# A nanobody against a helical face of a Paenibacillaceae RNA polymerase

The target, a Paenibacillaceae DNA-directed RNA polymerase or one domain of it: MRDVMELIQLAQKGDHEAEIELINRYEPLINKYARYNGIINEDCKQQMVLEFIMAIRRFDLSRYNYKKEEGFKKQPSID

The starting nanobody: QVQLQESGGGLVQPGGSLRLSCAASGTTYKLYLLGWYRQAPGKERELVASINYYGSTFYAESVEGRFTISRDNVKNTLYLQMNSLKPEDTAMYYCRDVIFDSWGQGTQVTVSS

Here is the predicted structure of the unmutated complex.
């Protein structure tokens, strides 16, 4: 399973497989916000997918790049 | 559920061109990731090209440089311009909403002399 930060970096560059993997991995969250009265609305889910991807595109990777340079075995620093 | 309808297939000689279209209906929202797939007889369905809402494209190696995927976000329409067609491009071509796994019925492309 690829690191989430690596997937975000790839998706920001337009990698379609990374976009698909991120959407699939976070589908429970997307469904949560697309649900209304216990039922998932397809048009609302399509809107939530778009909003999820917009958030990915805006994500600030500068903290990720810094932590990646410290090594793969370290835990992420506390924000 | 979104409904997808392909058109533009046909019979063409090697070296020829075709332009495929896929009209999406049944939704008022933007479709994020759309793709063209193809299936030749006796073979598995394979990705030909895909394009996301922002215009980022992917092409299978076998078609890169010859095919161009594009989309019209106002009309909710997906296109595939196919140039320099070869007999091995003969297949049923399908439009897909990749995220929601919705498929069209397909349009046949046949490249033969």
């Amino acid at each position: 399973m690829r690191d989430v930060m690596e997937l975000i970096q790839l998706a920001q560059k337009g990698d379609h497989e990374a976009e698909i993997e991120l959407i699939n991995r976070y589908e429970p969250l997307i469904n949560k916000y697309a649900r209304y009265n216990g039922i998932i609305n397809e048009d609302c889910k399509q809107q939530m997918v778009l909003e999820f991807i917009m958030a990915i595109r805006r994500f600030d990777l500068s903290r990720y790049n810094y932590k990646k340079e410290e090594g793969f075995k370290k835990q992420p620093s506390i924000d | 559920q979104v409904q997808l309808q392909e058109s533009g297939g046909g019979l063409v000689q090697p070296g020829g061109s075709l332009r495929l279209s896929c009209a999406a209906s049944g939704t008022t929202y933007k479709l994020y990731l759309l793709g063209w797939y193809r299936q030749a007889p006796g073979k598995e369905r394979e990705l030909v090209a895909s394009i996301n809402y922002y215009g980022s494209t992917f092409y299978a190696e076998s078609v890169e440089g010859r095919f161009t995927i594009s989309r019209d976000n106002v009309k909710n329409t997906l296109y595939l311009q196919m140039n320099s067609l070869k007999p091995e491009d003969t297949a049923m071509y399908y439009c897909r909403d990749v995220i929601f796994d919705s498929w069209g019925q397909g349009t046949q492309v046949t490249v033969s002399s």

The site was mostly helical. The target's Ile20, Ile23, Val49, Leu50 and Ile53 formed a hydrophobic patch, with His16, Glu19 and Arg57 toward one side and Glu42, Asp43, Lys45 and Gln46 toward the other. The nanobody's CDR2 loop faced the first group, while CDR1 and CDR3 reached the second. Numbering is sequential along each chain, not an antibody scheme.

All structures here were computed, so every binding effect is a prediction. Each step added mutations to the incumbent, the best nanobody so far.

## The rim of the site

Step 1 put serine in place of Thr27, phenylalanine in place of Tyr29, arginine in place of Asn52 and serine in place of Phe100. Predicted binding was much worse. The complex could not be modeled reliably, but Phe100 had covered the target's Lys45 and Val49, which a small polar serine probably could not do.

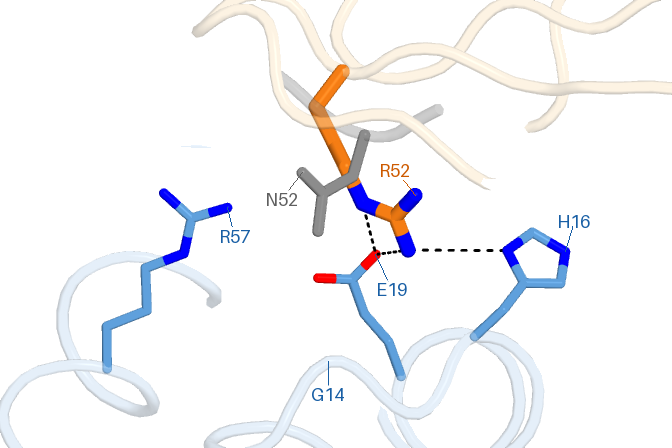
Arginine (orange) in place of Asn52 (gray), near the target's His16 and Glu19 (blue). These views use one predicted model apiece and draw its polar contacts as dashes; the text counts only contacts that most of the models share.

Step 2 tried valine in place of Thr27, phenylalanine in place of Tyr29 and Tyr32, and arginine in place of Thr57. Predicted binding went down sharply. No trustworthy pose emerged. Three hydroxyls had gone, from residues whose hydrogen-bond partners included the target's Asp43, Gln46 and Glu19.

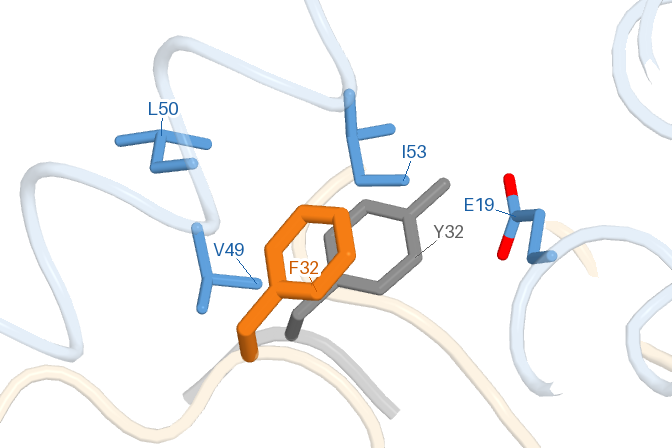
Phenylalanine in place of Tyr32, with the target's Glu19, Val49, Leu50 and Ile53.

Step 3 assessed serine in place of Tyr29, arginine in place of Lys30, isoleucine in place of Leu34 and tyrosine in place of Phe58; the binder was predicted to underperform the incumbent. Its placement was uncertain, leaving the cause open. Of the four, only Tyr29 had made substantial contact, against the target's Asp43, Gln46 and Gln47.

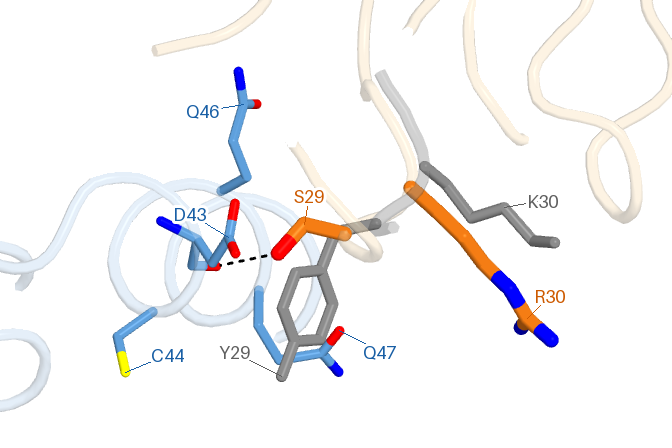
Serine in place of Tyr29 and arginine in place of Lys30, near the target's Asp43 and Gln46.

Step 4 introduced serine in place of Tyr29, asparagine in place of Phe58 and tryptophan in place of Phe100. Modeling suggested that the binder gained affinity, and it became the incumbent. Ser29 hydrogen-bonded to the target's Asp43, and Trp100 reached its Ile40. Where Phe58 had only grazed the target's His16, Asn58 hydrogen-bonded to the backbone at Gly14 and His16, plausibly because an amide suits exposed peptide groups.

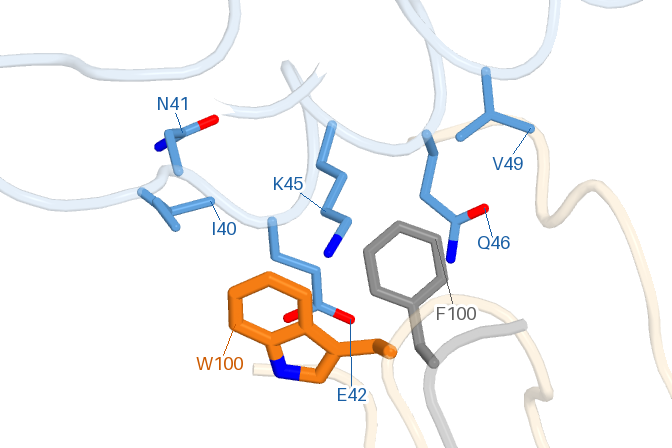
Tryptophan in place of Phe100, with the target's Ile40, Glu42 and Lys45.

## The hydrophobic patch and its borders

When step 5 modeled asparagine in place of Tyr32, leucine in place of Ile51 and Thr57, and lysine in place of Asn52, the complex was strongly destabilized. There was no dependable structure to inspect. Tyr32 had spanned the target's Val49, Leu50 and Ile53 while hydrogen-bonding to Glu19, a reach asparagine presumably lacked.

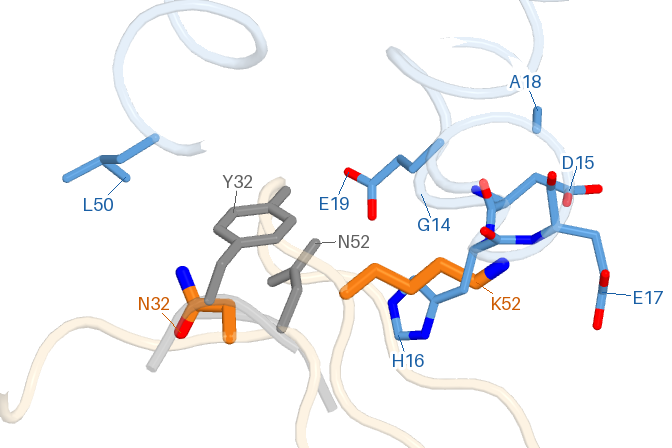
Asparagine in place of Tyr32 and lysine in place of Asn52, overlaid on the earlier pose near the target's His16 and Glu19.

Step 6 combined proline in place of Leu31, isoleucine in place of Tyr53, valine in place of Ile99 and asparagine in place of Asp101. The set was likely beneficial for binding and was carried forward. Val99 kept isoleucine's contacts with the target's Lys45, Gln46 and Val49, while positions 31 and 53 lost packing. The binder's Leu47 and Ser50 gained contact with the target's Glu17 and His16, but the contacts offered no clear explanation.

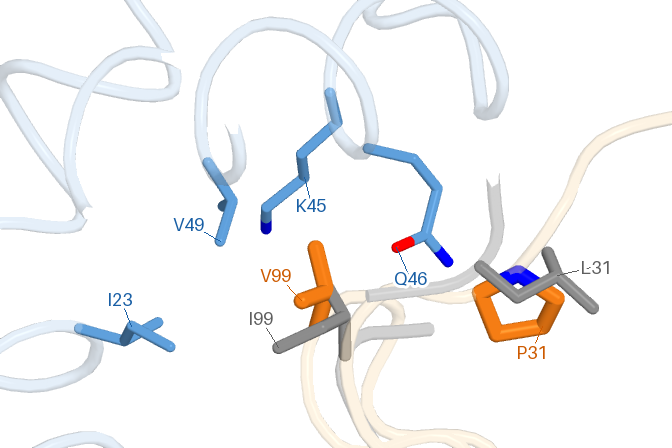
Valine in place of Ile99 and proline in place of Leu31, with the target's Lys45, Gln46 and Val49.

Under step 7, with tyrosine in place of Asn58, isoleucine in place of Val99 and phenylalanine in place of Trp100, predicted binding was far worse. Tyr58 traded the backbone hydrogen bonds for bonds to the target's Asp15 and Glu17, and Ile99 reached its Ile23. Those additions apparently did not offset the losses, which included the bond from the binder's Asp97 to the target's Gln46.

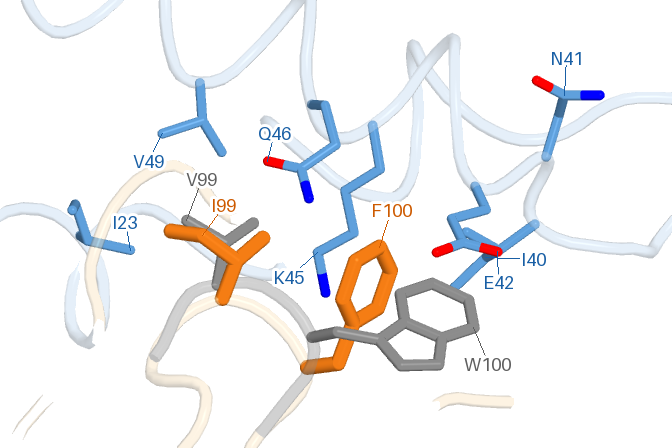
Isoleucine in place of Val99 and phenylalanine in place of Trp100, near the target's Ile23, Glu42 and Lys45.

Step 8 placed isoleucine in place of Tyr32, phenylalanine in place of Leu33 and arginine in place of Ser56. Computed binding fell steeply. Phe33 touched more of the target, but Ile32 no longer reached Glu19 or Ile53 there. Arg56 gave up serine's hydrogen bond to the target's His16 and approached its Arg57, probably a repulsive pairing.

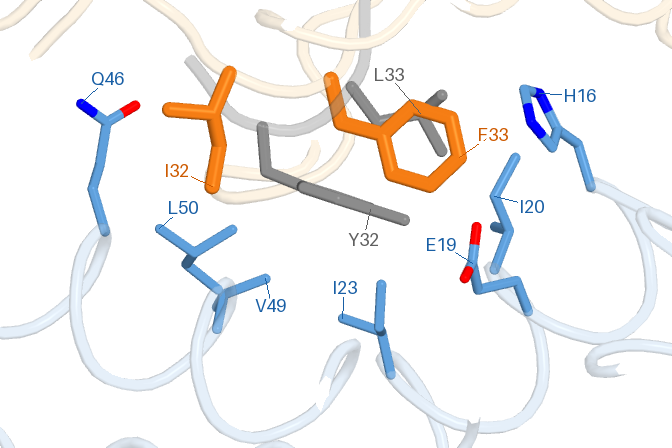
Isoleucine in place of Tyr32 and phenylalanine in place of Leu33, with the target's Glu19, Ile20 and Val49.

Step 9 tested arginine in place of Lys30, threonine in place of Ile51 and leucine in place of Val98; the model put the binder far behind the incumbent. Leu98 still lay against the target's Ile20, and the other two remained marginal. These contacts explained little, although Asp97 again lost its bond to the target's Gln46.

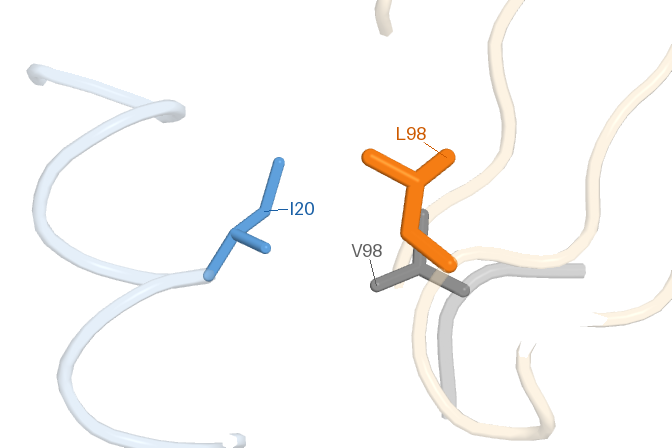
Leucine in place of Val98, beside the target's Ile20.

Step 10 brought arginine in place of Lys30, leucine in place of Pro31, tyrosine in place of Asn58 and isoleucine in place of Val99. Modeling suggested a large loss of affinity. The binding geometry was unresolved, but the mutations at 58 and 99 repeated two from step 7.

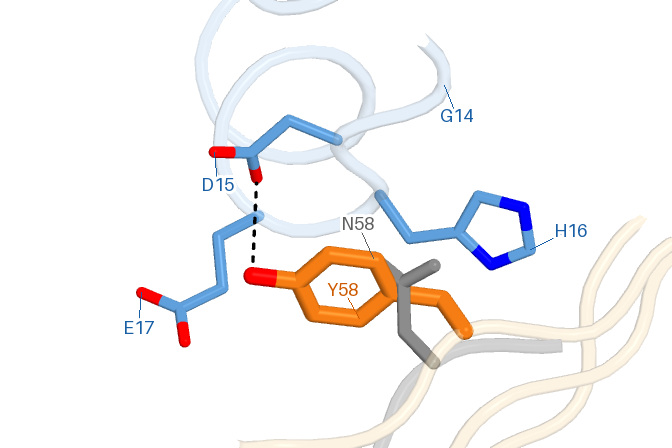
Tyrosine in place of Asn58, near the target's Gly14, Asp15, His16 and Glu17.

## Around the target's Glu42 and Gln46

Step 11 modeled valine in place of Asn52 and glycine in place of Asp97 and Val99, and the complex was greatly destabilized. Gly97 removed a like-charge approach to the target's Glu42, but also the hydrogen bond to Gln46. Gly99 held only a backbone bond to the target's Lys45, leaving Val49 without its former packing partner. Two glycines may also have loosened CDR3.

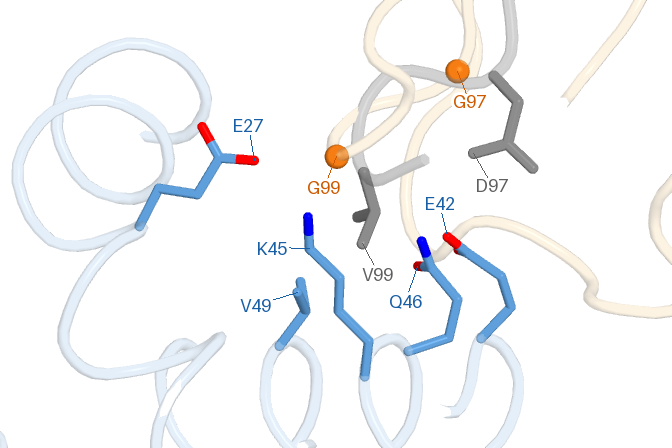
Glycine in place of Val99 and Asp97, with the target's Glu42, Lys45, Gln46 and Val49.

Step 12 used arginine in place of Ser29, threonine in place of Asn52, asparagine in place of Asp97 and valine in place of Trp100. Together they were likely detrimental to binding. Asn97 preserved the bond to the target's Gln46, and Arg29 added one to Gln47. However, Val100 touched only the target's Glu42, and Tyr32 lost its backbone bond to Gln46; either might have contributed.

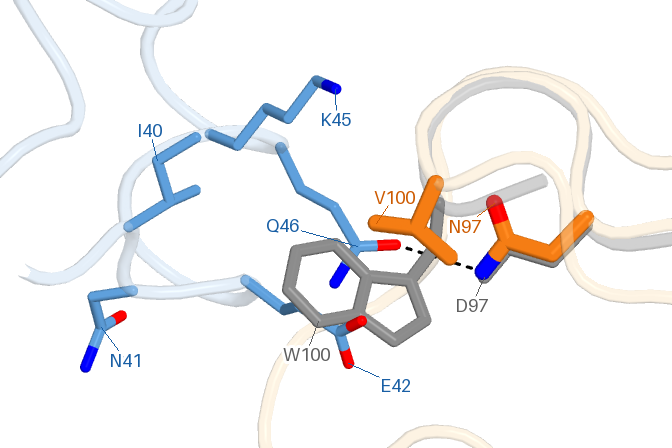
Valine in place of Trp100 and asparagine in place of Asp97, near the target's Glu42 and Gln46.

Under step 13, with arginine in place of Ser29, phenylalanine in place of Tyr32 and glycine in place of Asn58, predicted binding was much weaker. The model settled on no reliable arrangement. Both the hydroxyl that had bonded to the target's Glu19 and the amide that had held its backbone were missing.

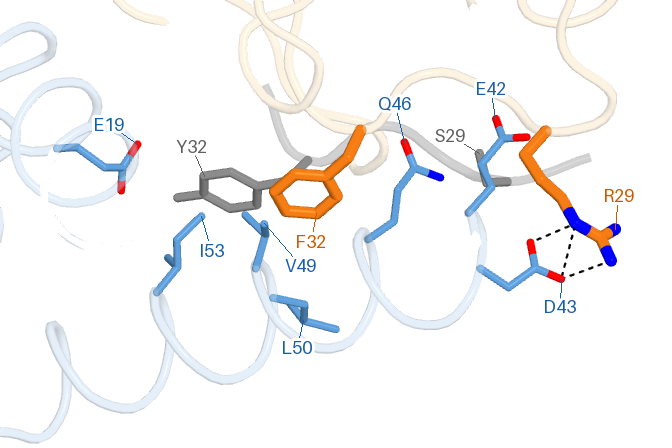
Phenylalanine in place of Tyr32 and arginine in place of Ser29, with the target's Glu19, Asp43 and Gln46.

Step 14 put glutamate in place of Thr27 and Asp97, aspartate in place of Tyr54 and leucine in place of Trp100. Predicted binding went up, making this the incumbent. Asp54 replaced packing against the target's Leu50 and Arg57 with a salt bridge to Arg57. Glu97 kept the bond to the target's Gln46 without crowding Glu42. Either change could have helped. Leu100 touched only the target's Glu42, so tryptophan's broad coverage seemed dispensable.

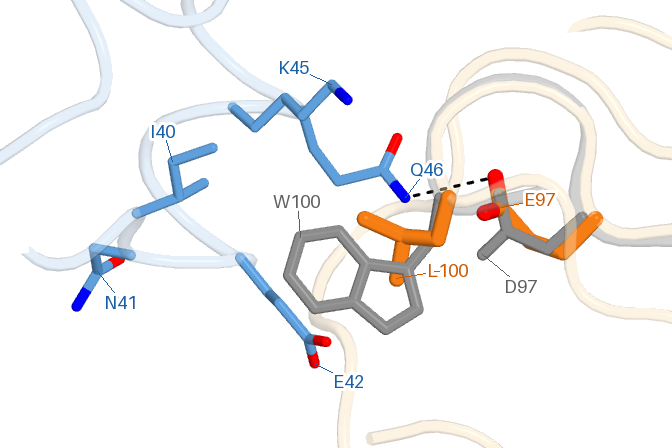
Leucine in place of Trp100 and glutamate in place of Asp97, with the target's Glu42, Lys45 and Gln46.

## From the target's His16 to its Arg57

Step 15 assessed serine in place of Asp54, lysine in place of Asn58 and isoleucine in place of Val99; the binder was predicted to fall well short of the incumbent. The salt bridge to the target's Arg57 became a hydrogen bond, and Lys58 made none of asparagine's backbone bonds. Ile99 touched the same residues as valine, which pointed tentatively to CDR2.

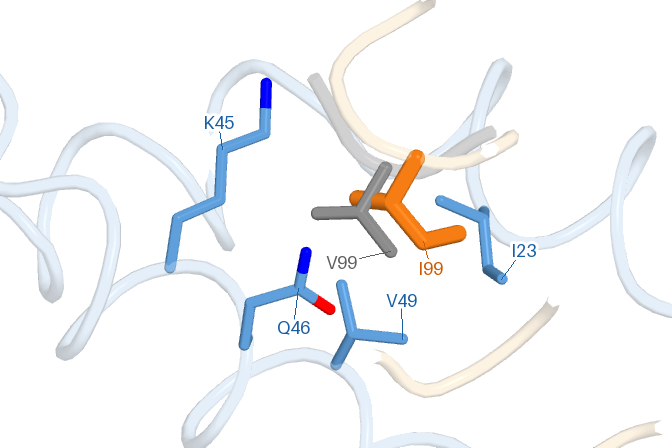
Isoleucine in place of Val99, with the target's Lys45, Gln46 and Val49.

Step 16 introduced threonine in place of Ser29, methionine in place of Pro31 and tryptophan in place of Tyr32. Modeling suggested that the binder lost much affinity. Trp32 shifted toward the target's Met54, abandoning tyrosine's hydrogen bonds to Glu19 and Arg57. Thr29 lost hold of the target's Asp43, and Asp54's salt bridge vanished, perhaps because the larger ring displaced the binder.

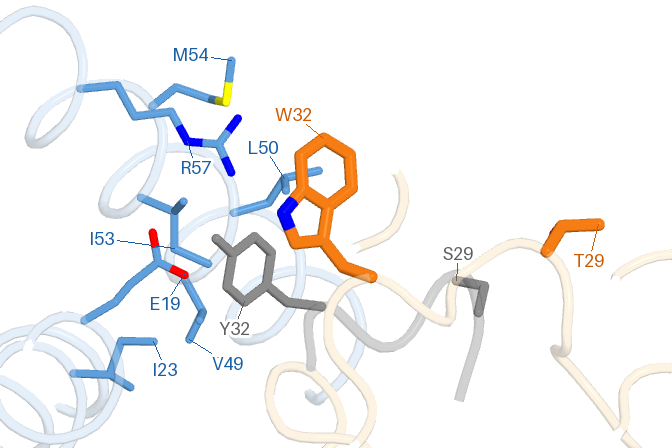
Tryptophan in place of Tyr32 and threonine in place of Ser29, with the target's Glu19, Leu50, Ile53 and Met54.

When step 17 modeled threonine in place of Tyr32 and Ser50, and leucine in place of Ile51 and Asp54, the complex was markedly destabilized. Thr32 bonded to the target's Gln46 but did not reach Glu19, Ile53 or Arg57. Leu54 rested on the target's Leu50 and Arg57, and such packing apparently could not replace the lost polar contacts.

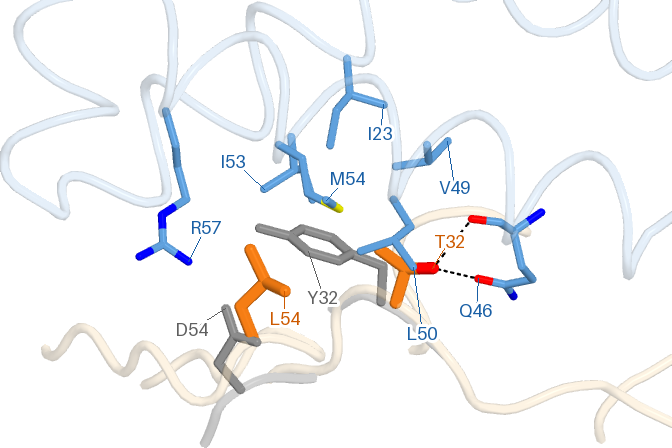
Threonine in place of Tyr32 and leucine in place of Asp54, with the target's Gln46, Leu50 and Arg57.

Step 18 combined arginine in place of Lys30, lysine in place of Asn58, aspartate in place of Glu97 and isoleucine in place of Val99. The set was likely very detrimental to binding. Lys58 formed a salt bridge with the target's Glu17 but forfeited the backbone bonds. As in step 15, the binder's Leu47, Ser50 and Asn52 lost packing, suggesting that lysine unsettled this edge.

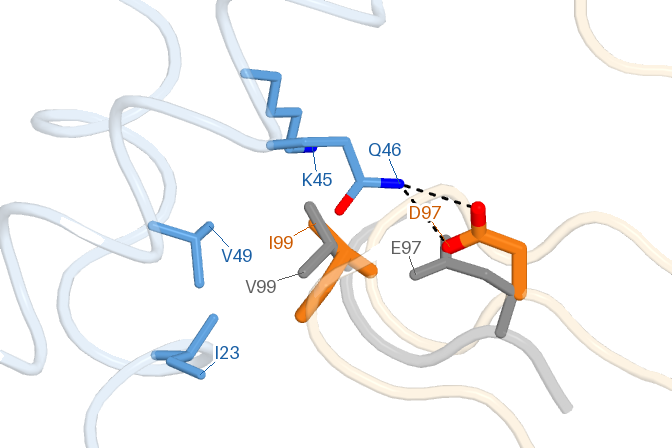
Isoleucine in place of Val99 and aspartate in place of Glu97, with the target's Ile23, Gln46 and Val49.

## The interface as a whole

The best design came from step 14 and carried the mutations of steps 4, 6 and 14. Its interface was modeled confidently, and its predicted binding far exceeded the starting nanobody's.

Its sequence: QVQLQESGGGLVQPGGSLRLSCAASGETSKPYLLGWYRQAPGKERELVASINIDGSTNYAESVEGRFTISRDNVKNTLYLQMNSLKPEDTAMYYCREVVLNSWGQGTQVTVSS

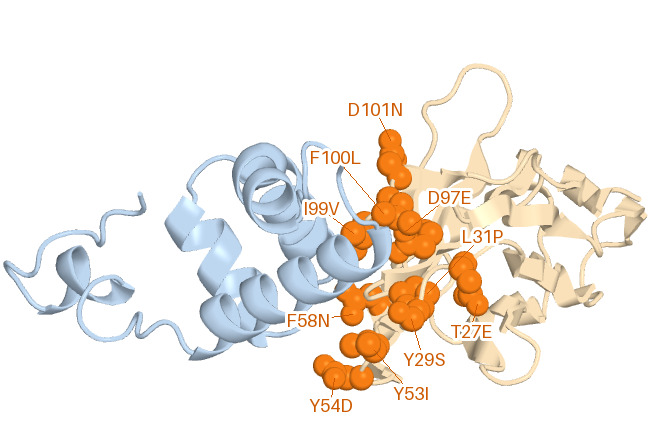
The final complex, with the target pale blue, the binder pale orange and side chains that differ from the start as orange spheres.

No mutation was tested alone, so these preferences are inferences. The predictions favored tyrosine at binder position 32, its ring on the hydrophobic patch and its hydroxyl toward the target's Glu19 and Arg57. They favored modest aliphatic residues beside it: Leu33 and Val98 on the target's Ile20, and Val99 on its Val49. Around the rim they favored polar partners: Ser29 for the target's Asp43, Asp54 for Arg57, Glu97 for Gln46, Ser50 and Ser56 for His16, and Asn58 for the backbone at Gly14 and His16. Position 100 accommodated tryptophan or leucine.

The predictions argued against replacing Tyr32 or Asn58, stripping CDR3 side chains to glycine, or placing positive charge near the target's Arg57. Restoring isoleucine at 99 always accompanied the loss of Asn58, so its own cost remained unknown. Above all, they favored keeping the hydrogen bonds around the patch over simply adding bulk.